Target, the bacterial mRNA interferase YafQ: MLIIQTTKQFEKDYKKIFKSGQKDMEKIKKIMTQLANSEQLEEKHRDHILIGNHIGRRECHIESDWLLIYRFIDEDKIRFERTGSHSELFS

Starting antibody Fv: VH: EVQLQESGPGLVKPGGSLSLSCAASGFSIRHFVMSWVRQTPERGLEWVAYIDRLGDIGYAPSTVKGRFTVSRDNAKNTLYLQMNSLTSEDTAVYYCAAHEVTDDSERAYWGQGTLVTVSS VL: DIQMTQSPASLSASVGDRVTITCRASENDGFDSAWYQQKPGKSPKLLVYNDDDLAEGVPSRFSGSGSGTDFSLTISSLQPEDFATYYCQHASYDDTTFGSGTKLEIK

This is the structural model for those sequences.
């Protein structure tokens, strides 16, 4: 199991979504656990490297417009960096 | 000493094919994002393709997609680029690069580059 | 498409001078920038990543700054070995783009 890290911004993103009451937070927790265990996600989550990102940031979809941005650190760690809608993360 | 070494220079006629390789020494490529970047005086530096530790691949804008294929062999510590249907626009110095993120920093290693010439 | 405007295209300065090179991205997409140094006949070398973090082994006279669409690289006291071409790079969600380069010549 990879060592899980989060950024301060991820924690803020997560808390915002949790407080909205509009999302099932068990979905994102399950995906994060699967990634930390080096499990391949189901195709519907569209887990992929971000195009044009030479440092290896990856994106997957918790839902169609609920994104999780992460990357691998060293040989043994996974860092969750952002979560939210497309417009919140990329505008 | 950390080193990336691209295969020797290539001369190819338009429409032809060429395979590049990049051998790494002094480190393992297993945990790196490996990439190809090319350079000309007219266009400068241009990212071509990358492949991450999971084998997921990104290509540069549409001009190379479908013509180029990047791959890695971690057991041989080597990155490859297959280039097909070459045109004069593909003439460039091609660099191999390795990128890693650590707790404290980011690091990048670059090869010395190899000249690919596509000429009629 | 992200366009990068790098300026100046060339610059002459004396040893000991402070120089600043600038780069502007056409869009802000929430990702960071990097700076590379390239000497004649050599490959690019990463100097700055994540906007203002120095890469391993880079002297403290180099510094990066900026955010959003405006980025700069500063050399606080120019040394003879700093003669090179400098490139900015901006990574976006769907693109990564290098600037056109700044050739730094030492008087």
């Amino acid at each position: 199991m990879l060592i899980i890290q989060t950024t301060k911004q991820f924690e803020k993103d997560y808390k915002k979504i949790f407080k909205s009451g509009q999302k099932d937070m068990e979905k994102i927790k399950k995906i994060m656990t699967q990634l930390a265990n080096s499990e391949q996600l189901e195709e519907k989550h569209r887990d992929h490297i971000l195009i044009g990102n030479h440092i290896g940031r990856r994106e997957c979809h918790i839902e169609s417009d609920w994104l999780l941005i992460y990357r691998f650190i060293d040989e043994d760690k996974i860092r969750f960096e952002r979560t939210g809608s497309h417009s919140e993360l990329f505008s | 000493e950390v080193q990336l070494q691209e295969s020797g220079p290539g001369l190819v006629k338009p429409g032809g094919s060429l395979s590049l390789s990049c051998a790494a020494s002094g480190f393992s490529i297993r945990h790196f994002v490996m990439s190809w970047v090319r350079q000309t005086p007219e266009r400068g530096l241009e990212w071509v393709a990358y492949i991450d530790r999971l084998g997921d691949i990104g290509y540069a804008p549409s001009t190379v997609k479908g013509r180029f294929t990047v791959s890695r062999d971690n057991a041989k510590n080597t990155l490859y680029l297959q280039m097909n249907s070459l045109t004069s626009e593909d003439t460039a110095v091609y660099y191999c690069a390795a990128h890693e993120v650590t707790d404290d920093s980011e690091r990048a290693y670059w090869g010395q580059g190899t000249l690919v010439t596509v000429s009629s | 498409d992200i366009q990068m405007t790098q300026s100046p295209a060339s610059l002459s300065a004396s040893v000991g001078d402070r120089v600043t090179i600038t780069c502007r991205a056409s869009e802000n997409d929430g990702f960071d920038s990097a700076w590379y140094q390239q000497k004649p006949g050599k490959s690019p070398k990463l100097l700055v990543y994540n906007d203002d973090d120095l890469a391993e082994g880079v002297p403290s006279r180099f510094s990066g700054s900026g955010s959003g669409t405006d980025f700069s690289l500063t050399i606080s006291s120019l040394q003879p070995e700093d003669f090179a071409t400098y490139y900015c790079q901006h990574a976006s969600y769907d693109d990564t783009t290098f600037g056109s380069g700044t050739k730094l010549e030492i008087k």

The site spanned strands and loops of YafQ. CDR-H2 lay against target Ile49, Arg58 and Phe72, CDR-H3 ran from Ile55 to Asp74 and Lys77, and the VL loops covered Leu50, Gly52 and Phe90. Below, antibody residues are labelled VH or VL, and unlabelled residues belong to YafQ. Numbering is sequential along each chain rather than following an antibody scheme. Nothing was measured: all structures and effects on binding came from computation.

## Round 1: VH 52

The first mutation, VH D52E, lengthened a CDR-H2 aspartate that rested against Ile49 and formed a salt bridge with Arg58. The variant was predicted to bind much worse than the starting design and could not be placed reliably on the target. Since the charge was unchanged, the likely problem was geometry, with the extra methylene displacing the carboxylate.

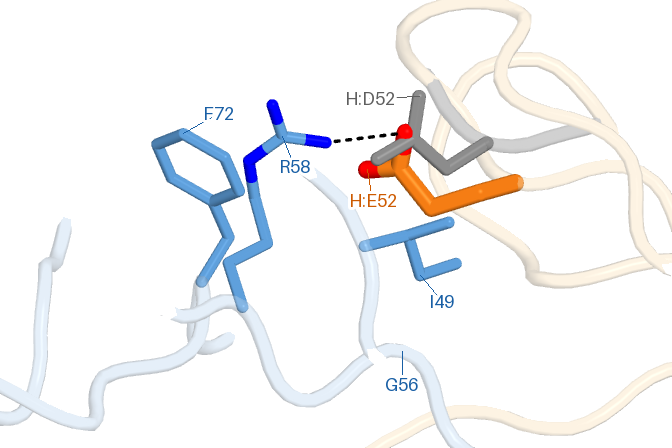
VH D52E beside target Ile49, Arg58 and Phe72, with the old side chain in gray, the new in orange and the target in blue. In every panel, a dashed line is a polar contact in that particular model; the text follows the consensus of the predictions, so the two can differ.

## Round 2: VH 54

VH L54Y put an aromatic ring in place of a leucine lying against Arg58 and Phe72. Predicted binding was far worse, again without a dependable model of the complex. The space between these target residues may have been too tight for a large, rigid side chain.

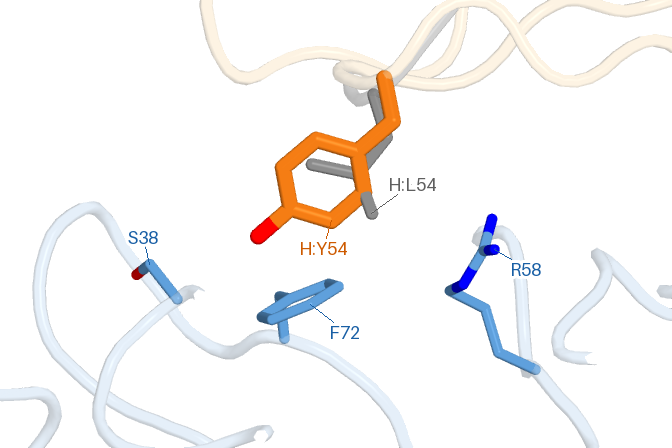
VH L54Y with target Ser38, Arg58 and Phe72.

## Round 3: VH 53 and 106

In VH R53K + VH E106H, the original arginine had contacted Phe72 and hydrogen-bonded to the Asp74 backbone, while the CDR-H3 glutamate had touched Ile55 and paired with Arg71. The double mutant was predicted to bind much worse, and its position on YafQ was uncertain. Lysine lacks arginine's flat guanidinium group and histidine lacks glutamate's negative charge, so either could have been responsible. The starting design remained the current lead.

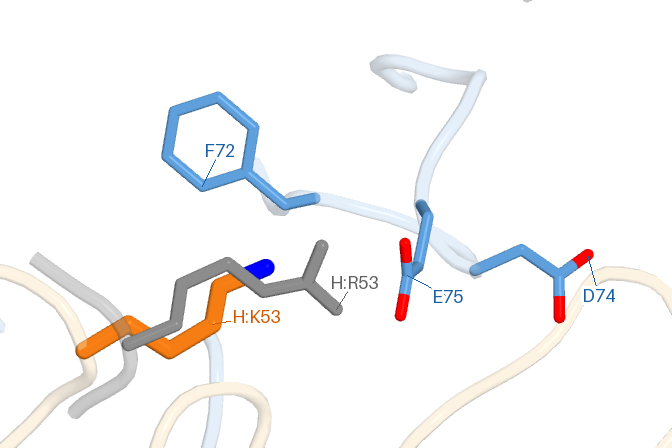
VH R53K with target Phe72, Asp74 and Glu75.

## Round 4: VL 93

VL Y93K replaced a CDR-L3 tyrosine that met Leu50, Glu59, His86 and Phe90 and hydrogen-bonded to Glu59. This design was predicted to bind better and became the current lead. The lysine touched only His86 and Phe90. Elsewhere, VH Tyr50 gained a hydrogen bond to the Asn53 backbone and VH Asp103 lost one to Asp74. A flexible, positive side chain may suit the neighbourhood of Glu59, but no salt bridge appeared in this model, and the contacts did not clearly explain the gain.

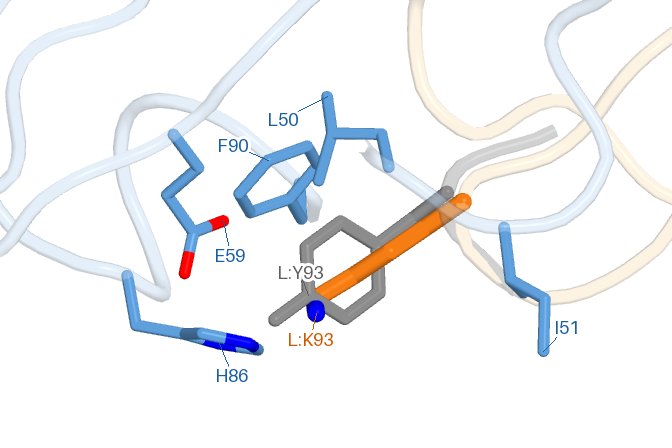
VL Y93K with target Leu50, Ile51, Glu59, His86 and Phe90.

## Round 5: VH 50 and VL 91

Next came VH Y50M + VL A91G. The tyrosine had lain along Ile49 and the Ile51–His54 loop, hydrogen-bonding to the backbone of Leu50, Gly52 and Asn53, whereas the alanine only grazed Gly52. Better binding was predicted, and both mutations entered the current lead.

The methionine kept contact with Ile49, Ile51 and His54 without those hydrogen bonds, and the glycine still only brushed Gly52. Framework VH Trp47 now reached Ile51 and His54, and VL Phe31 met Gly52 as VL Thr96 lost its packing there. Slimmer residues may have let the target loop settle between the domains, although neither mutation could be credited alone.

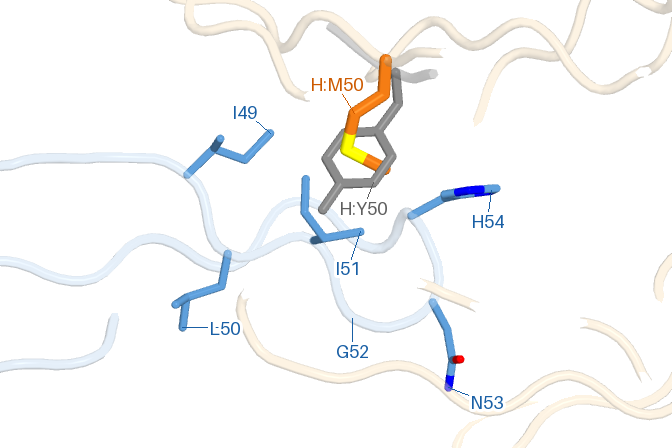
VH Y50M with the target segment from Ile49 to His54.

## Round 6: VH 53 and 54

VH R53H + VH L54M altered the arginine that touched Phe72 and bonded to the Asp74 backbone, together with the leucine against Arg58 and Phe72. The pair was predicted to bind far worse than the current lead. Both new residues kept the packing partners of the old ones, but the histidine made no hydrogen bond to Asp74. That loss was a plausible cause, though a poorer fit of methionine could not be excluded.

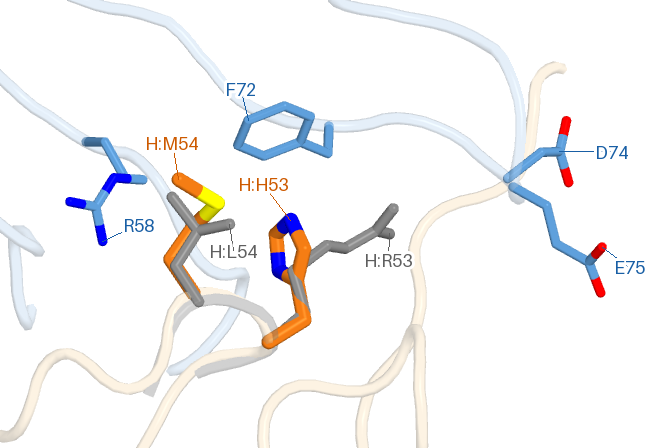
VH R53H + VH L54M with target Arg58, Phe72, Asp74 and Glu75.

## Round 7: VH 31

VH H31Y exchanged a CDR-H1 histidine resting on Glu75 for a larger ring. Predicted binding was essentially unchanged, and the mutation was not kept. Tyrosine made the same contact, suggesting that this position accepted either ring without favoring one.

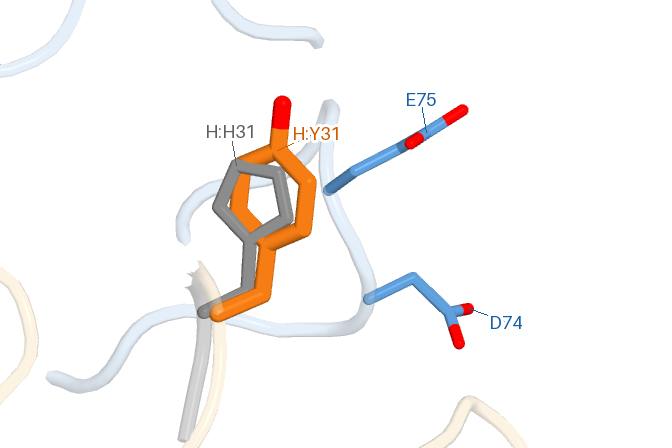
VH H31Y with target Asp74 and Glu75.

## Round 8: VL 93

VL K93F removed a lysine that, in the current lead, lay against Leu50 and Phe90, shared a backbone hydrogen bond with Ile51 and formed a salt bridge with Glu59. The variant was predicted to bind worse, so lysine stayed. Phenylalanine preserved the packing and backbone bond and added His86, but could not pair with Glu59. Contacts from VH Trp47 and VL Thr96 to His54, and from VL Gln89 to Asn53, also disappeared. With both aromatics ranked below lysine, flexibility or positive charge appeared more useful here than a ring.

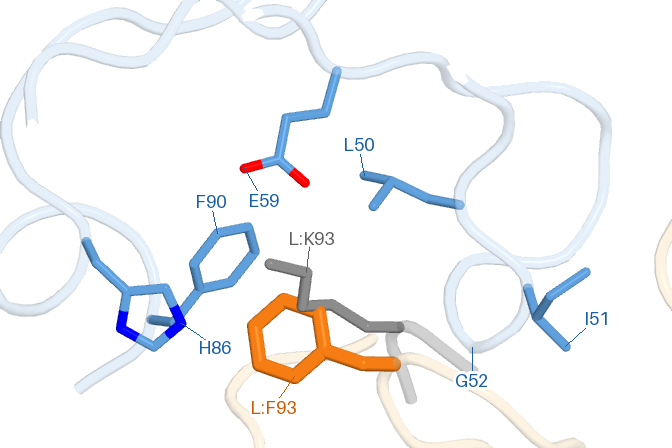
VL K93F with target Leu50, Ile51, Glu59, His86 and Phe90.

## Round 9: VH 52 and VL 31

VH D52H + VL F31N changed the aspartate that touched Ile49 and paired with Arg58, and a CDR-L1 phenylalanine covering Leu50, Gly52 and Phe90. The prediction was for much worse binding. The histidine stayed against Ile49 and bonded to the Ile51 backbone, but the salt bridge was gone, and the asparagine made no lasting contact with YafQ. Losing either the charge pair or the hydrophobic cover could have accounted for the decline.

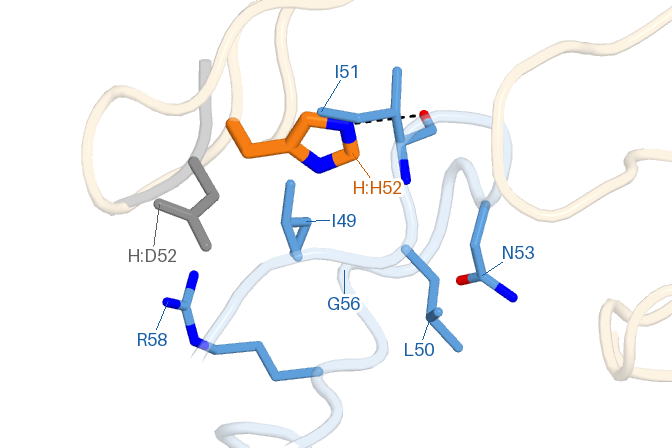
VH D52H with target Ile49, Ile51 and Arg58.

## Round 10: VL 31 and 91

VL F31D + VL G91A took the same ring away from Leu50, Gly52 and Phe90 and restored alanine where glycine had skimmed Gly52. This combination was predicted to bind worse and was dropped. The aspartate had no stable target contact, while the alanine pressed against Gly52. Nearby, VL Gln89 left Asn53 and VL Thr96 lost a hydrogen bond to the Gly52 backbone. A short acid was probably a poor match for the hydrophobic patch, and the added methyl may also have crowded the loop.

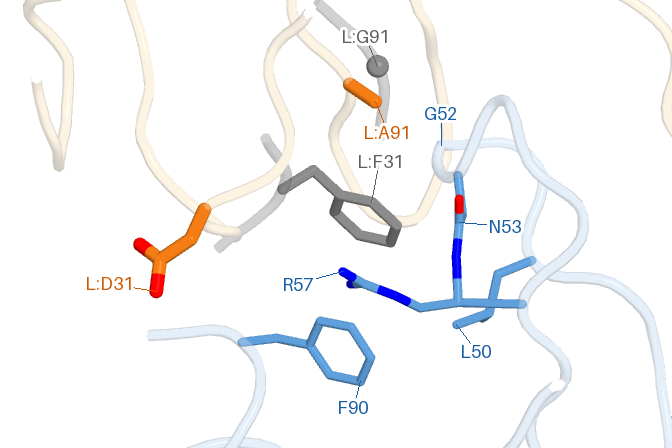
VL F31D + VL G91A with target Leu50, Gly52, Asn53 and Phe90.

## Round 11: VH 102 and VL 31

VH T102K + VL F31Y replaced a threonine at the fringe of Ile73 and Asp74 and added a hydroxyl to the ring over Leu50, Gly52 and Phe90. The design was predicted to bind about as well as the current lead, which was retained. The lysine remained peripheral and formed no salt bridge, while the tyrosine held Gly52 and Phe90 but not Leu50. Set beside the asparagine and aspartate variants, this suggested a preference for a ring at VL 31, although each had been tested with a second mutation.

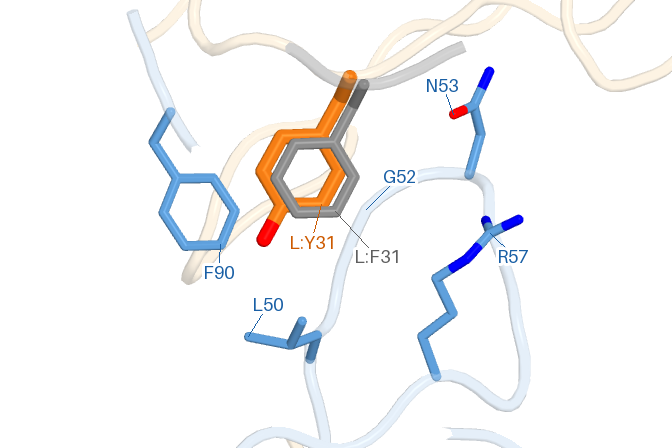
VL F31Y with target Leu50, Gly52, Arg57 and Phe90.

## Round 12: VH 57

VH I57V shortened a CDR-H2 residue that made only glancing contact with Ile49. No appreciable change in binding was predicted, and isoleucine was kept. Valine was just as marginal, so the missing carbon probably contributed little to the interface.

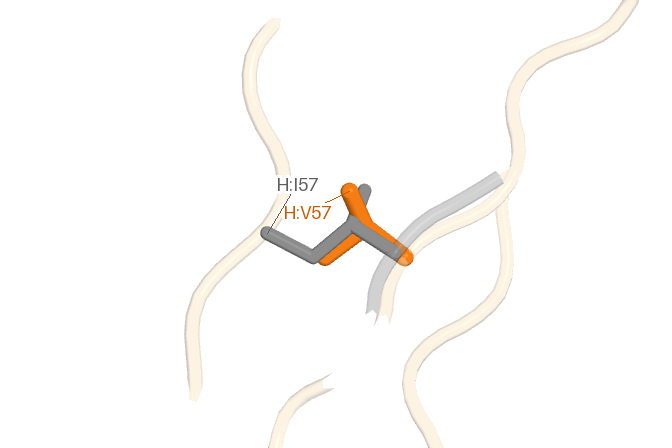
VH I57V, with no target residue near enough to be drawn.

## Round 13: VH 101 and VL 92

In VH V101L + VL S92T, the valine had lain against Arg71 and Ile73 with a backbone hydrogen bond to Asp74, and the serine's backbone had bonded to Gly52. The resulting design was predicted to bind better, and it took over as the current lead.

Both backbone bonds survived, and the leucine additionally reached Ile55. VH Val33 also met Ile55, VH Glu100 touched Asp74, and VH Glu106 hydrogen-bonded to His54. In exchange, VH Trp47 and VL Thr96 left His54, and VL Lys93 lost its salt bridge to Glu59. Fuller hydrophobic packing around Ile55 was a reasonable explanation, but a contribution from the threonine could not be separated.

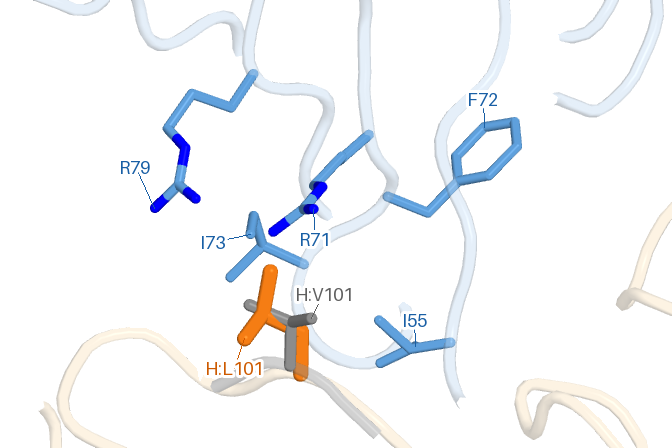
VH V101L with target Ile55, Arg71 and Ile73.

## Round 14: VH 102 and 104

VH T102E + VH D104P changed a threonine that now rested on Asp74 and an aspartate with no persistent target contact. Predicted binding became much worse. The glutamate put a negative charge against Asp74, and the proline stayed clear of the target. VH His99 lost His54, VH Glu100 lost Asp74, and VH Asp103 no longer bonded to Gln5. Repulsion in an already acidic region, distortion of CDR-H3 by proline, or both may have been responsible.

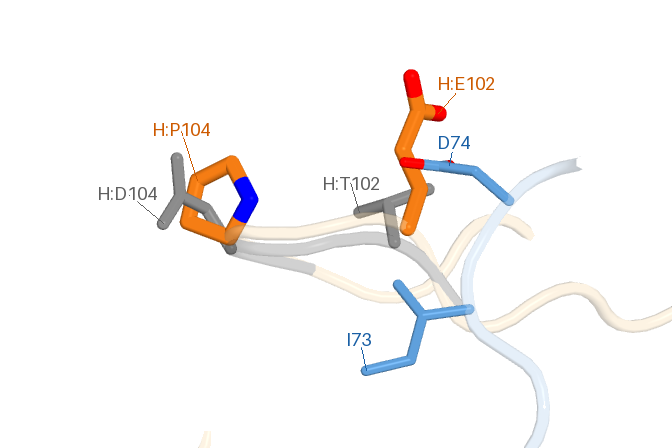
VH T102E + VH D104P with target Ile73 and Asp74.

## Round 15: VL 29 and 94

VL D29V + VL D94G removed aspartates that only skirted Phe90 and Ile51, respectively. The variant was predicted to bind far worse and was discarded. The valine had no consistent contact, and the glycine remained at the edge of Ile51. Contacts shifted elsewhere: VH Trp47 and VH Met50 gained Gly52, while VH Met50 lost His54 and VH Asp56 lost its bond to the Ile49 backbone. The aspartates' own contacts did not explain so large an effect; they may have helped shape the VL loops.

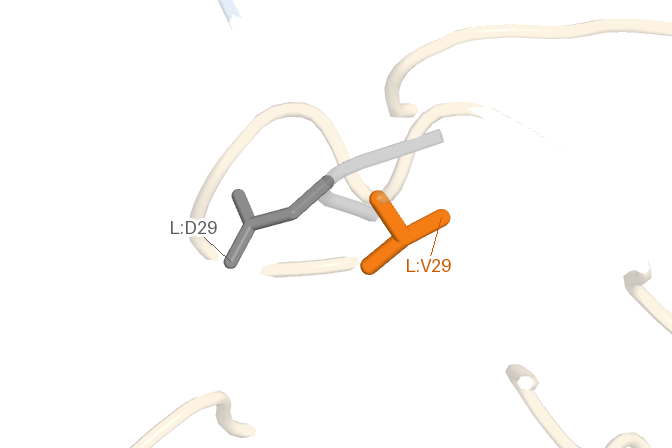
VL D29V, with no target residue within drawing range.

## The final design and the preferences of YafQ

The best design was the lead from round 13, carrying VH Y50M + VH V101L + VL A91G + VL S92T + VL Y93K. It was predicted to bind far better than the starting Fv, with a confidently modelled interface.

Final sequence: VH: EVQLQESGPGLVKPGGSLSLSCAASGFSIRHFVMSWVRQTPERGLEWVAMIDRLGDIGYAPSTVKGRFTVSRDNAKNTLYLQMNSLTSEDTAVYYCAAHELTDDSERAYWGQGTLVTVSS VL: DIQMTQSPASLSASVGDRVTITCRASENDGFDSAWYQQKPGKSPKLLVYNDDDLAEGVPSRFSGSGSGTDFSLTISSLQPEDFATYYCQHGTKDDTTFGSGTKLEIK

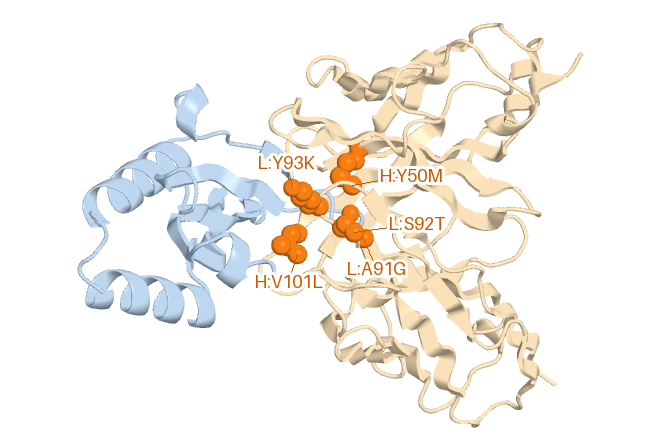
The final complex, with YafQ in pale blue, the Fv in pale orange and the side chains that differ from the start as orange spheres.

Around Arg58 and Phe72, the predictions favored the original CDR-H2 chemistry: a short acid at VH 52, arginine at VH 53 to reach the Asp74 backbone, and leucine at VH 54. Every variant altering these positions fared much worse. VH Asp56 and VH Asp103, never mutated, supplied further salt bridges to Arg58 and Lys77.

Along the target's Ile49–Ile55 segment, the favored combinations were methionine at VH 50 with glycine at VL 91, and leucine at VH 101 with threonine at VL 92. Backbone hydrogen bonds from VL 91–93 held Ile51 and Gly52. The patch formed by Leu50 and Phe90 appeared best served by an aromatic ring at VL 31 and a flexible lysine at VL 93, whereas VH 31 and VH 57 tolerated conservative changes without benefit.

The predictions argued against lengthening the acid at VH 52, placing tyrosine at VH 54 or using an aromatic at VL 93. On the less direct evidence of paired mutations, they also disfavored small polar residues at VL 31, added negative charge beside Asp74 together with proline in CDR-H3, and replacing both aspartates at VL 29 and VL 94, however little those residues touched the target.